# Fitting a nanobody to a DUF6985 protein

The target is a DUF6985 domain-containing protein from Coriobacteriia, and the sequence used here may be just one domain of it. The site combines strand and helix residues with several loops, one of them rich in acidic side chains.

Target sequence: MSKVDKTIWGRKLQLKVIYDCFEDEKIAPSQEKALSSFLGDCPEVELSLASLKNYCEKHSAGKIKADDIDNVYKYVVPRSIFVMRKPKGAVALLCDFKFDIEHGIAIVFKDGRLESITTQNAVM

The binder is a 115-residue nanobody with three binding loops, CDR1 to CDR3.

Starting sequence: QVQLVESGGGLVQAGGSLRLSCAASGFTLGMLHSAWYRQAPGKEREWVAAIKGSRGDTKYADSVKGRFTISRDNAKNTVYLQMNSLKPEDTAVYYCYVLLRREYWGQGTQVTVSA

Predicted structure:
């Protein structure tokens, strides 16, 4: 059972939790803390929306403009929380992405702050 | 569409070797968590080996340590399992596993080790 509820950009989602662990490794205390902090009060998730809209424009091959995105969920759908083992304090919100179905989007938060928006392969 | 296709299984005598391959399509393996699992008749699927991260860190189940080697070739987008010193108890269907935004499994390849 590795799903959690979290409201993201105005929608209540049920997200799968993926820990960066080998099959015989225990979840590290730093990973538990990082997840708990992210699930608590993490206002940077809401603040990330502007950066995410810019990312969508940049990777749309000219099909959309950031300022025209009313509903980001048309392009980006969060699916899971990747709890990184390194760096400590980091989680990535892994999302499906309309303009890159293969690589998706990874929105990385470290110590409660937005660190990067990139592809899933770059963080896993 | 993400797909994992295993190959390289077959019948081999005890003490022999096989190399399993798992070709990934629809995504790039890169640094992703990749693993091999196996399932013998009447038993639960069990983890065998995993590789992850940019340095290619590996881990193995105790029952195969020293005999099996997991590796990956990012240029071919393929994960391998080199199986040496095979024993009859290694007989199973071997499954490739990759953790992306969700878990992905191959169809499996049969390995049979005769006495």
């Amino acid at each position: 059972m590795s799903k959690v509820d979290k409201t993201i950009w105005g929608r209540k989602l049920q997200l799968k939790v993926i820990y960066d662990c080998f099959e015989d490794e225990k979840i590290a205390p730093s990973q538990e803390k990082a997840l708990s902090s992210f699930l608590g009060d993490c206002p940077e998730v809401e603040l990330s929306l502007a950066s995410l809209k810019n990312y969508c424009e940049k990777h749309s091959a000219g099909k959309i403009k950031a300022d025209d995105i009313d509903n980001v969920y048309k392009y980006v759908v969060p699916r899971s929380i990747f709890v990184m083992r390194k760096p400590k304090g980091a989680v990535a919100l892994l999302c499906d992405f309309k303009f890159d179905i293969e690589h998706g989007i990874a929105i990385v938060f470290k110590d409660g702050r937005l660190e990067s928006i990139t592809t899933q392969n770059a963080v896993m | 569409q993400v797909q994992l296709v295993e190959s390289g299984g077959g019948l081999v005598q005890a003490g022999g070797s096989l190399r399993l391959s798992c070709a990934a399509s629809g995504f790039t393996l890169g640094m992703l968590h990749s693993a091999w699992y196996r399932q013998a008749p009447g038993k639960e699927r069990e983890w065998v080996a995993a590789i992850k991260g940019s340095r290619g860190d590996t881990k193995y189940a105790d029952s195969v340590k020293g005999r099996f080697t997991i590796s990956r070739d990012n240029a071919k987008n393929t994960v391998y399992l080199q199986m040496n010193s095979l024993k009859p108890e290694d007989t199973a269907v071997y499954y490739c596993y990759v953790l992306l935004r969700r878990e992905y499994w191959g169809q499996g390849t049969q390995v049979t080790v005769s006495a």

Residues are numbered sequentially along each chain, not by an antibody scheme. All structures and outcomes here are computed rather than measured, so real binding may differ. Each step swaps nanobody residues in the working design, the best so far, and is compared with it.

## Step 1: isoleucine in place of His33, tyrosine in place of Lys52, arginine in place of Leu100

What does a swap in every loop do?

Result: Predicted affinity is much lower. His33 had hydrogen-bonded to target Glu23, Lys52 had formed a salt bridge with target Asp20, and Leu100 had rested on target Gln120. The variant has no reliable pose, and no single swap can be blamed.

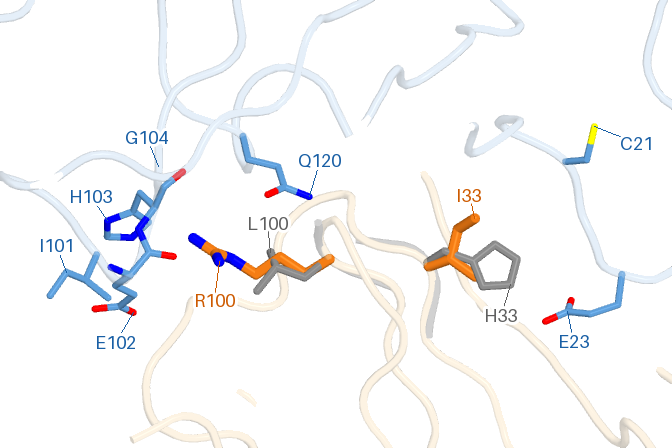
Arg100 and Ile33 overlaid on the earlier pose near target Gln120 and Glu23, with old side chains gray, new ones orange and target residues blue. Each close-up shows one of several predicted models, with close polar atoms joined by dashes; the discussion ignores those that don't recur across predictions.

## Step 2: arginine in place of Gly30, isoleucine in place of His33, tryptophan in place of Ala50

How do these CDR1 and CDR2 swaps fare?

Result: They give much lower predicted affinity and no dependable pose. Gly30 had only grazed target Asn121, while His33 and Ala50 lay against target Phe22. Tryptophan may crowd that ring, though Ile33, shared with step 1, is also a suspect.

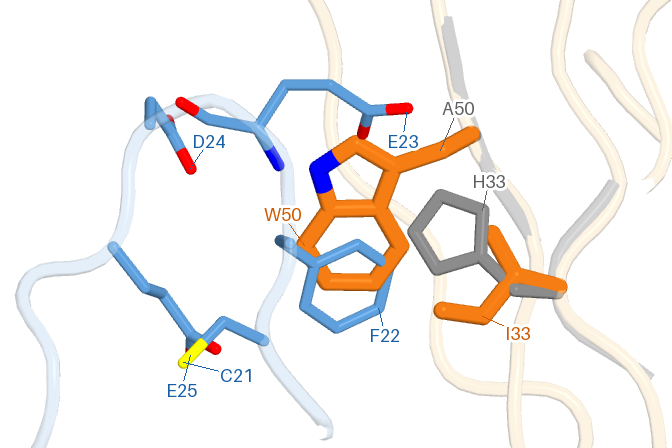
Ile33 and Trp50 overlaid on the earlier pose beside target Phe22 and Glu23.

## Step 3: aspartate in place of Lys59

What happens when this CDR2 charge is reversed?

Result: Predicted affinity is higher, and this becomes the working design. Lys59 had formed salt bridges with target Asp24 and Glu25. Asp59 keeps its contact with target Phe22 but sits near the like charge of Asp24, so local chemistry doesn't explain the gain. A shifted pose might: CDR1's Phe27 and Thr28 now reach target His103.

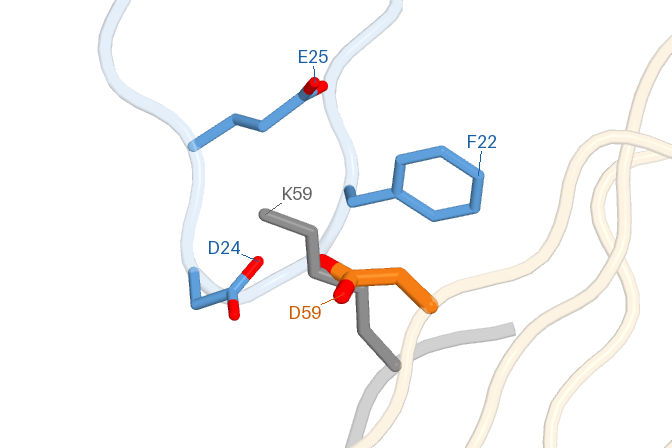
Aspartate in place of Lys59, with target Phe22, Asp24 and Glu25.

## Step 4: asparagine in place of Leu32, glycine in place of Leu99 and Leu100

What comes of replacing these CDR1 and CDR3 leucines?

Result: Predicted affinity ends up lower. Leu32 and Leu99 had packed against target Met124, and Leu100 against target Gln120 and Asn121. Asn32 keeps only its contact with Asn121, and the glycines hardly engage. Lost hydrophobic packing probably outweighs a new backbone bond between His33 and target Met124.

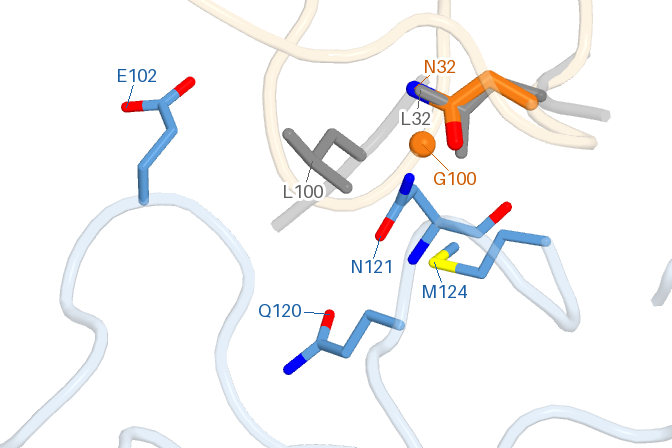
Asn32 and Gly100 with target Gln120, Asn121 and Met124.

## Step 5: phenylalanine in place of Asp59

How does an aromatic ring fare at this CDR2 position?

Result: Predicted affinity is far lower, with no trustworthy pose. Asp59 had sat between target Phe22 and Asp24. Removing a like charge sounds helpful, but a bulky nonpolar ring may fit poorly beside this acidic loop.

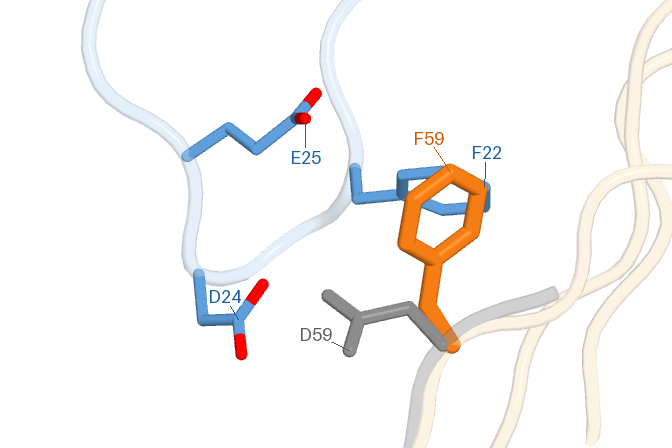
Phe59 overlaid on the earlier pose near target Phe22, Asp24 and Glu25.

## Step 6: serine in place of Met31, tyrosine in place of Leu99

What if CDR1 gets a smaller residue and CDR3 a larger one?

Result: Predicted affinity is much higher, and both swaps join the working design. Met31 had leaned on target Ala122; Ser31 bonds backbone to backbone with target Asn121. Tyr99 keeps leucine's contact with target Met124, adds target Ile18 and hydrogen-bonds to target Lys16, a good use of a ring with a polar tip. His33 also gains a backbone bond to Met124. The swaps' separate contributions are unknown.

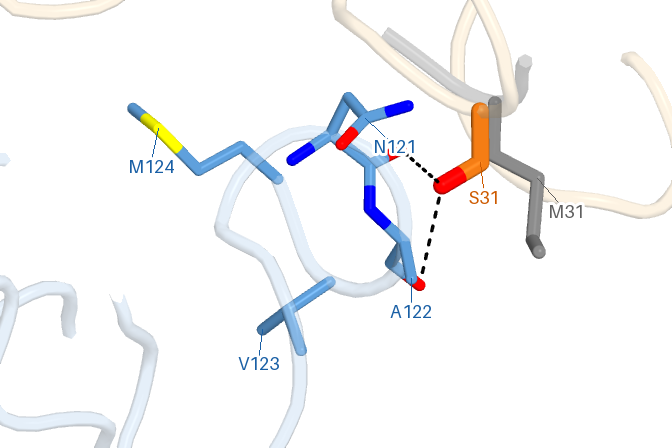
Serine in place of Met31, with target Asn121, Ala122 and Met124.

## Step 7: asparagine in place of Gly30

What does adding a side chain here do to CDR1?

Result: The variant has much lower predicted affinity. Like glycine, Asn30 only brushes target Asn121. Meanwhile Thr28 loses its backbone bonds to target His103 and Asn121, and Ser31 loses its own to Asn121, suggesting that the loop has shifted.

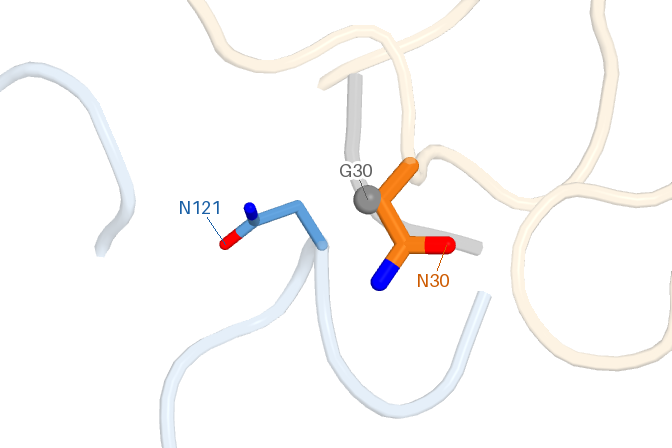
Asparagine in place of Gly30, beside target Asn121.

## Step 8: asparagine in place of Gly30, arginine in place of His33, alanine in place of Ser54

How does that asparagine behave alongside further CDR1 and CDR2 swaps?

Result: Predicted affinity is higher, and all three swaps are carried forward. Asn30 now settles against target Asn121 and Ala122, and Leu32 gains a backbone bond to Asn121. Arg33 keeps the backbone bond to target Met124 but gives up histidine's contacts with target Phe22 and Glu23. Position 54 makes no steady contact either way. Since Asn30 alone did badly, its effect evidently depends on one or both companions.

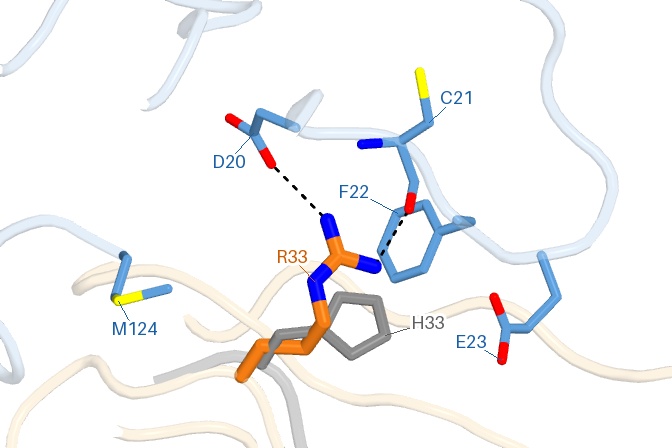
Arginine in place of His33, with target Phe22, Glu23 and Met124.

## Step 9: tyrosine in place of Ala50, methionine in place of Arg101

What follows from these swaps in CDR2 and CDR3?

Result: Predicted affinity is far lower, and the pose is uncertain. Ala50 had fitted against target Phe22. Arg101 had bonded to the backbone of target Ile101 and Glu102 and paired with Glu102's charge, which methionine's side chain cannot do. Crowding at position 50 could also contribute.

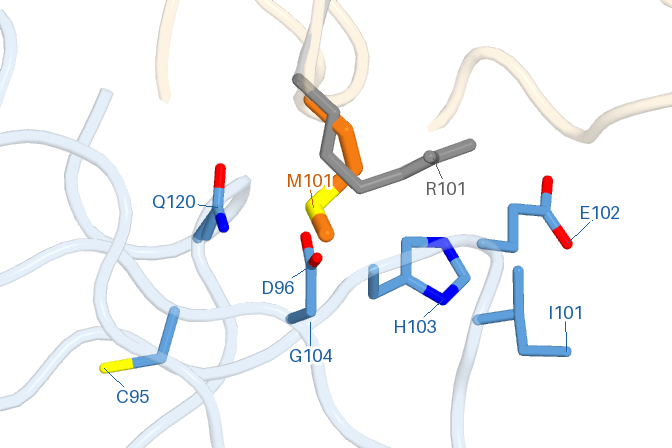
Methionine in place of Arg101, near target Asp96, Ile101 and Glu102.

## Step 10: serine in place of Phe27, asparagine in place of Ser31

How does CDR1 respond to these polar residues?

Result: Much lower predicted affinity follows. Ser27 trades phenylalanine's packing on target His103 for a hydrogen bond to target Glu102. Asn31 loses serine's backbone bond to target Asn121 and its contact with target Ala122. New backbone bonds form elsewhere but apparently don't compensate.

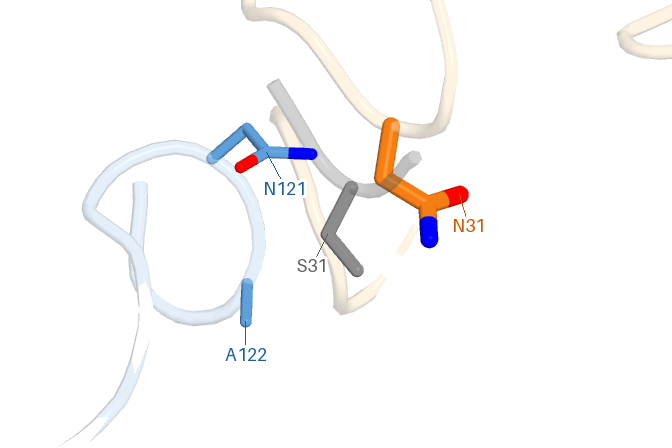
Asparagine in place of Ser31, with target Asn121 and Ala122.

## Step 11: tyrosine in place of Arg33

What does a tyrosine do at this CDR1 position?

Result: It leaves predicted affinity much lower. Tyr33 reaches target Phe22, but the backbone bond to target Met124 disappears. Phe27, Asn30 and Ser31 lose packing too, so the ring may pull CDR1 out of position.

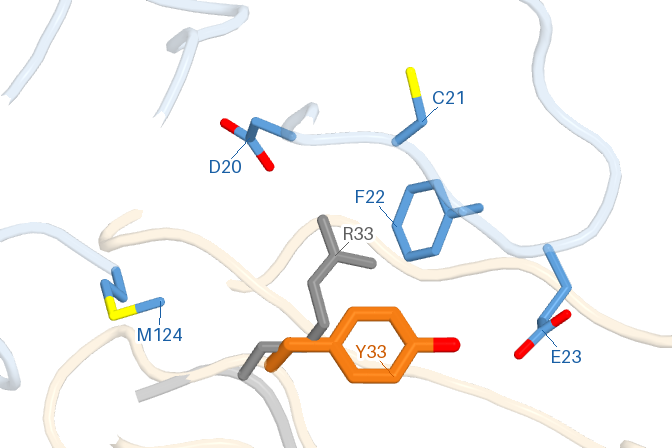
Tyrosine in place of Arg33, with target Phe22 and Met124.

## Step 12: tyrosine in place of Ser31

And a tyrosine slightly earlier in CDR1?

Result: Predicted affinity is lower. Serine had bonded through its backbone to target Asn121 and nestled against target Ala122. Tyr31 merely skims them, and Asn30 loses Ala122 as well. A small side chain probably lets the backbones approach more closely.

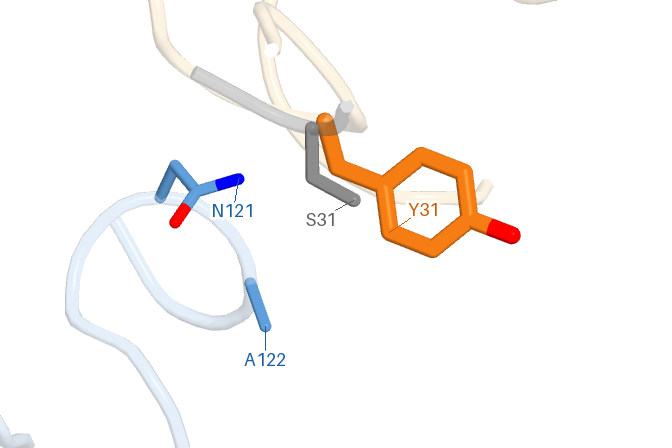
Tyrosine in place of Ser31, beside target Asn121 and Ala122.

## Step 13: lysine in place of Asp59, leucine in place of Tyr99

What if these CDR2 and CDR3 positions return to their starting residues?

Result: Predicted affinity is now far lower. Lys59 regains salt bridges with target Asp24 and Glu25. Leu99 still touches target Ile18 and Met124 but cannot hydrogen-bond to target Lys16. Phe27 and Thr28 lose their contacts with target His103. Either swap could be responsible, and the restored salt bridges don't offset the loss.

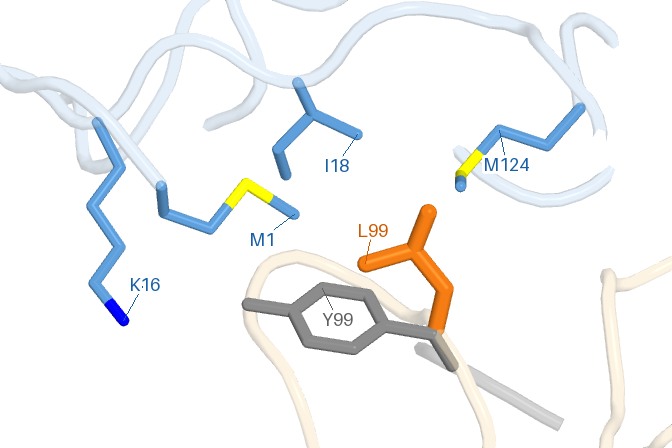
Leucine in place of Tyr99, with target Lys16, Ile18 and Met124.

## Step 14: isoleucine in place of Asn30

How does a branched, nonpolar residue sit here in CDR1?

Result: Predicted affinity is much lower. Asn30 had packed against target Asn121 and Ala122; Ile30 meets target His103 and Asn121 instead. Phe27 loses His103, and Thr28's backbone bonding moves from His103 and Asn121 to target Glu102. The loop appears to slide into a less favorable position.

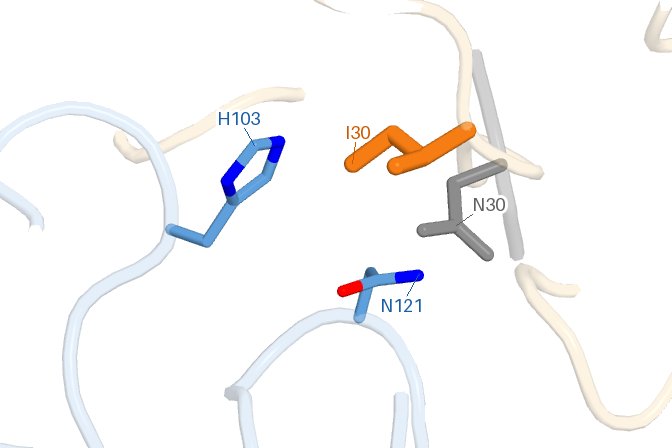
Ile30 with target His103 and Asn121, the old binder overlaid on the new pose.

## Step 15: isoleucine in place of Asp59, tyrosine in place of Leu100

What do larger side chains do at these CDR2 and CDR3 positions?

Result: The pair has far lower predicted affinity and no convincing pose. Asp59 had touched target Phe22, and Leu100 target Gln120 and Asn121. Ile59 echoes the nonpolar swap of step 5, but Tyr100's share is unknown.

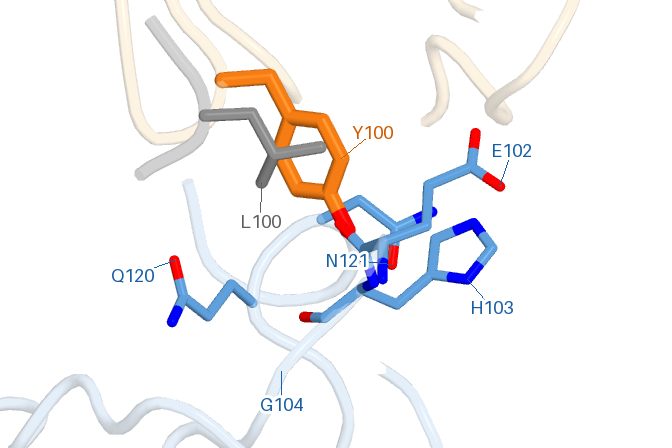
Tyr100 overlaid on the earlier pose near target Gln120 and Asn121.

## Step 16: phenylalanine in place of Asp57

What happens with a ring at this CDR2 position?

Result: Predicted affinity is much lower, and no reliable pose emerges. Asp57 had only faint contact with target Phe22 and Lys86, which doesn't explain so large a loss.

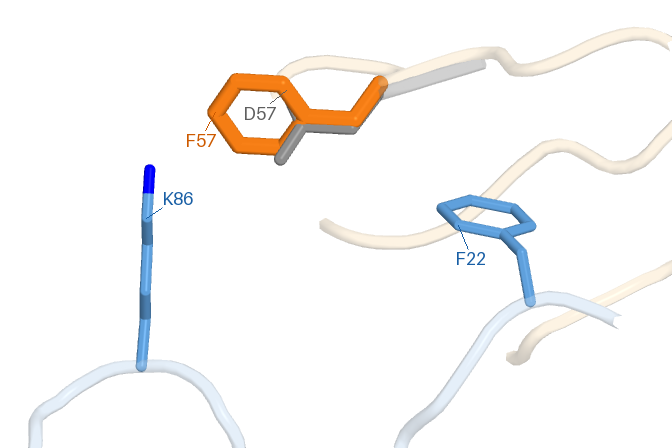
Phenylalanine in place of Asp57, near target Phe22 and Lys86.

## Step 17: arginine in place of Ser31, lysine in place of Arg101

How do these basic residues fare in CDR1 and CDR3?

Result: Together they give much lower predicted affinity. Arg31 bonds to the backbone of target Ala122 but loses serine's backbone bond to target Asn121. Lys101 keeps the bond to target Ile101 but leaves target Glu102 to pair with target Asp96. Lysine may be unable to match arginine's broad hydrogen-bonding tip, though neither swap is isolated.

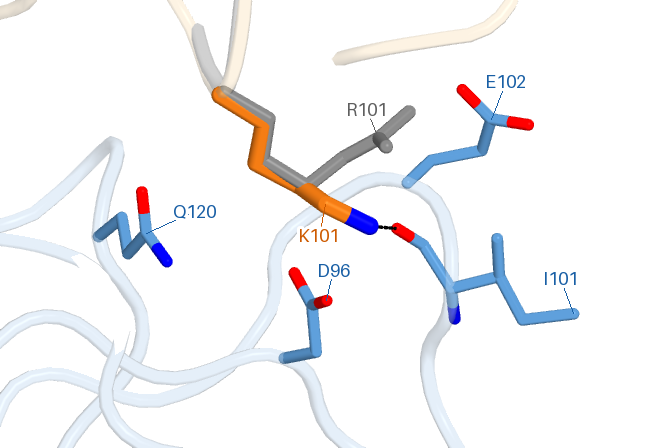
Lysine in place of Arg101, with target Asp96, Ile101 and Glu102.

## Step 18: valine in place of Leu29, aspartate in place of Arg33

What comes of shortening these CDR1 side chains?

Result: Predicted affinity is far lower, with no credible pose. Leu29 had hardly touched target Asn121, and Arg33 had bonded through its backbone to target Met124. Aspartate may be repelled by the target's nearby acidic loop, or valine may reshape CDR1.

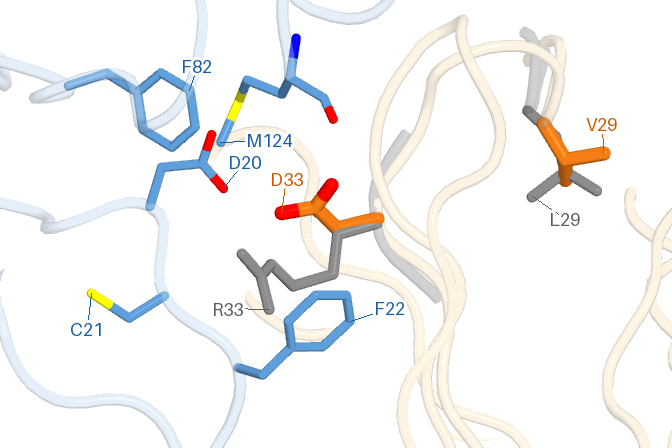
Asp33 and Val29 overlaid on the earlier pose near target Asp20, Phe22 and Met124.

## What this target wants

The best design comes from step 8, with a confidently modelled interface and much higher predicted affinity than the start. It carries Asn30, Ser31, Arg33, Ala54, Asp59 and Tyr99.

Final sequence: QVQLVESGGGLVQAGGSLRLSCAASGFTLNSLRSAWYRQAPGKEREWVAAIKGARGDTDYADSVKGRFTISRDNAKNTVYLQMNSLKPEDTAVYYCYVYLRREYWGQGTQVTVSA

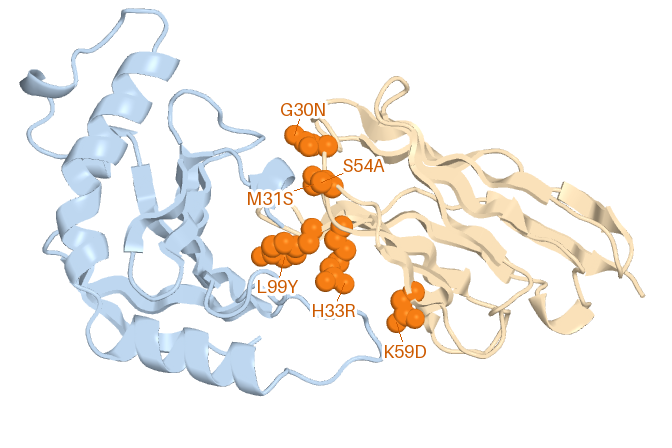
The whole final complex, target pale blue and nanobody pale orange, with side chains that differ from the start as orange spheres.

The predictions favor a CDR1 whose backbone, at positions 28 and 31 to 33, bonds to target His103, Asn121 and Met124. That goes with aromatic Phe27, small Ser31 and hydrophobic Leu32. Asn30 is favored only in the company of Arg33 and Ala54.

In CDR3, they favor tyrosine at 99, spanning target Lys16, Ile18 and Met124, leucine at 100, and arginine at 101 against target Ile101 and Glu102. Along the target's acidic loop, the best design keeps small Ala50 against Phe22, Lys52 paired with Asp20, framework Tyr37 and Trp47 against Glu23, and, unexpectedly, aspartate at 59.

The predictions argue against isoleucine at 30, tyrosine at 31 or 33, and phenylalanine at 57 or 59. Large rings at 50 are suspect, though never tried alone. Above all, they discourage gaining a local contact at the cost of CDR1's backbone bonds.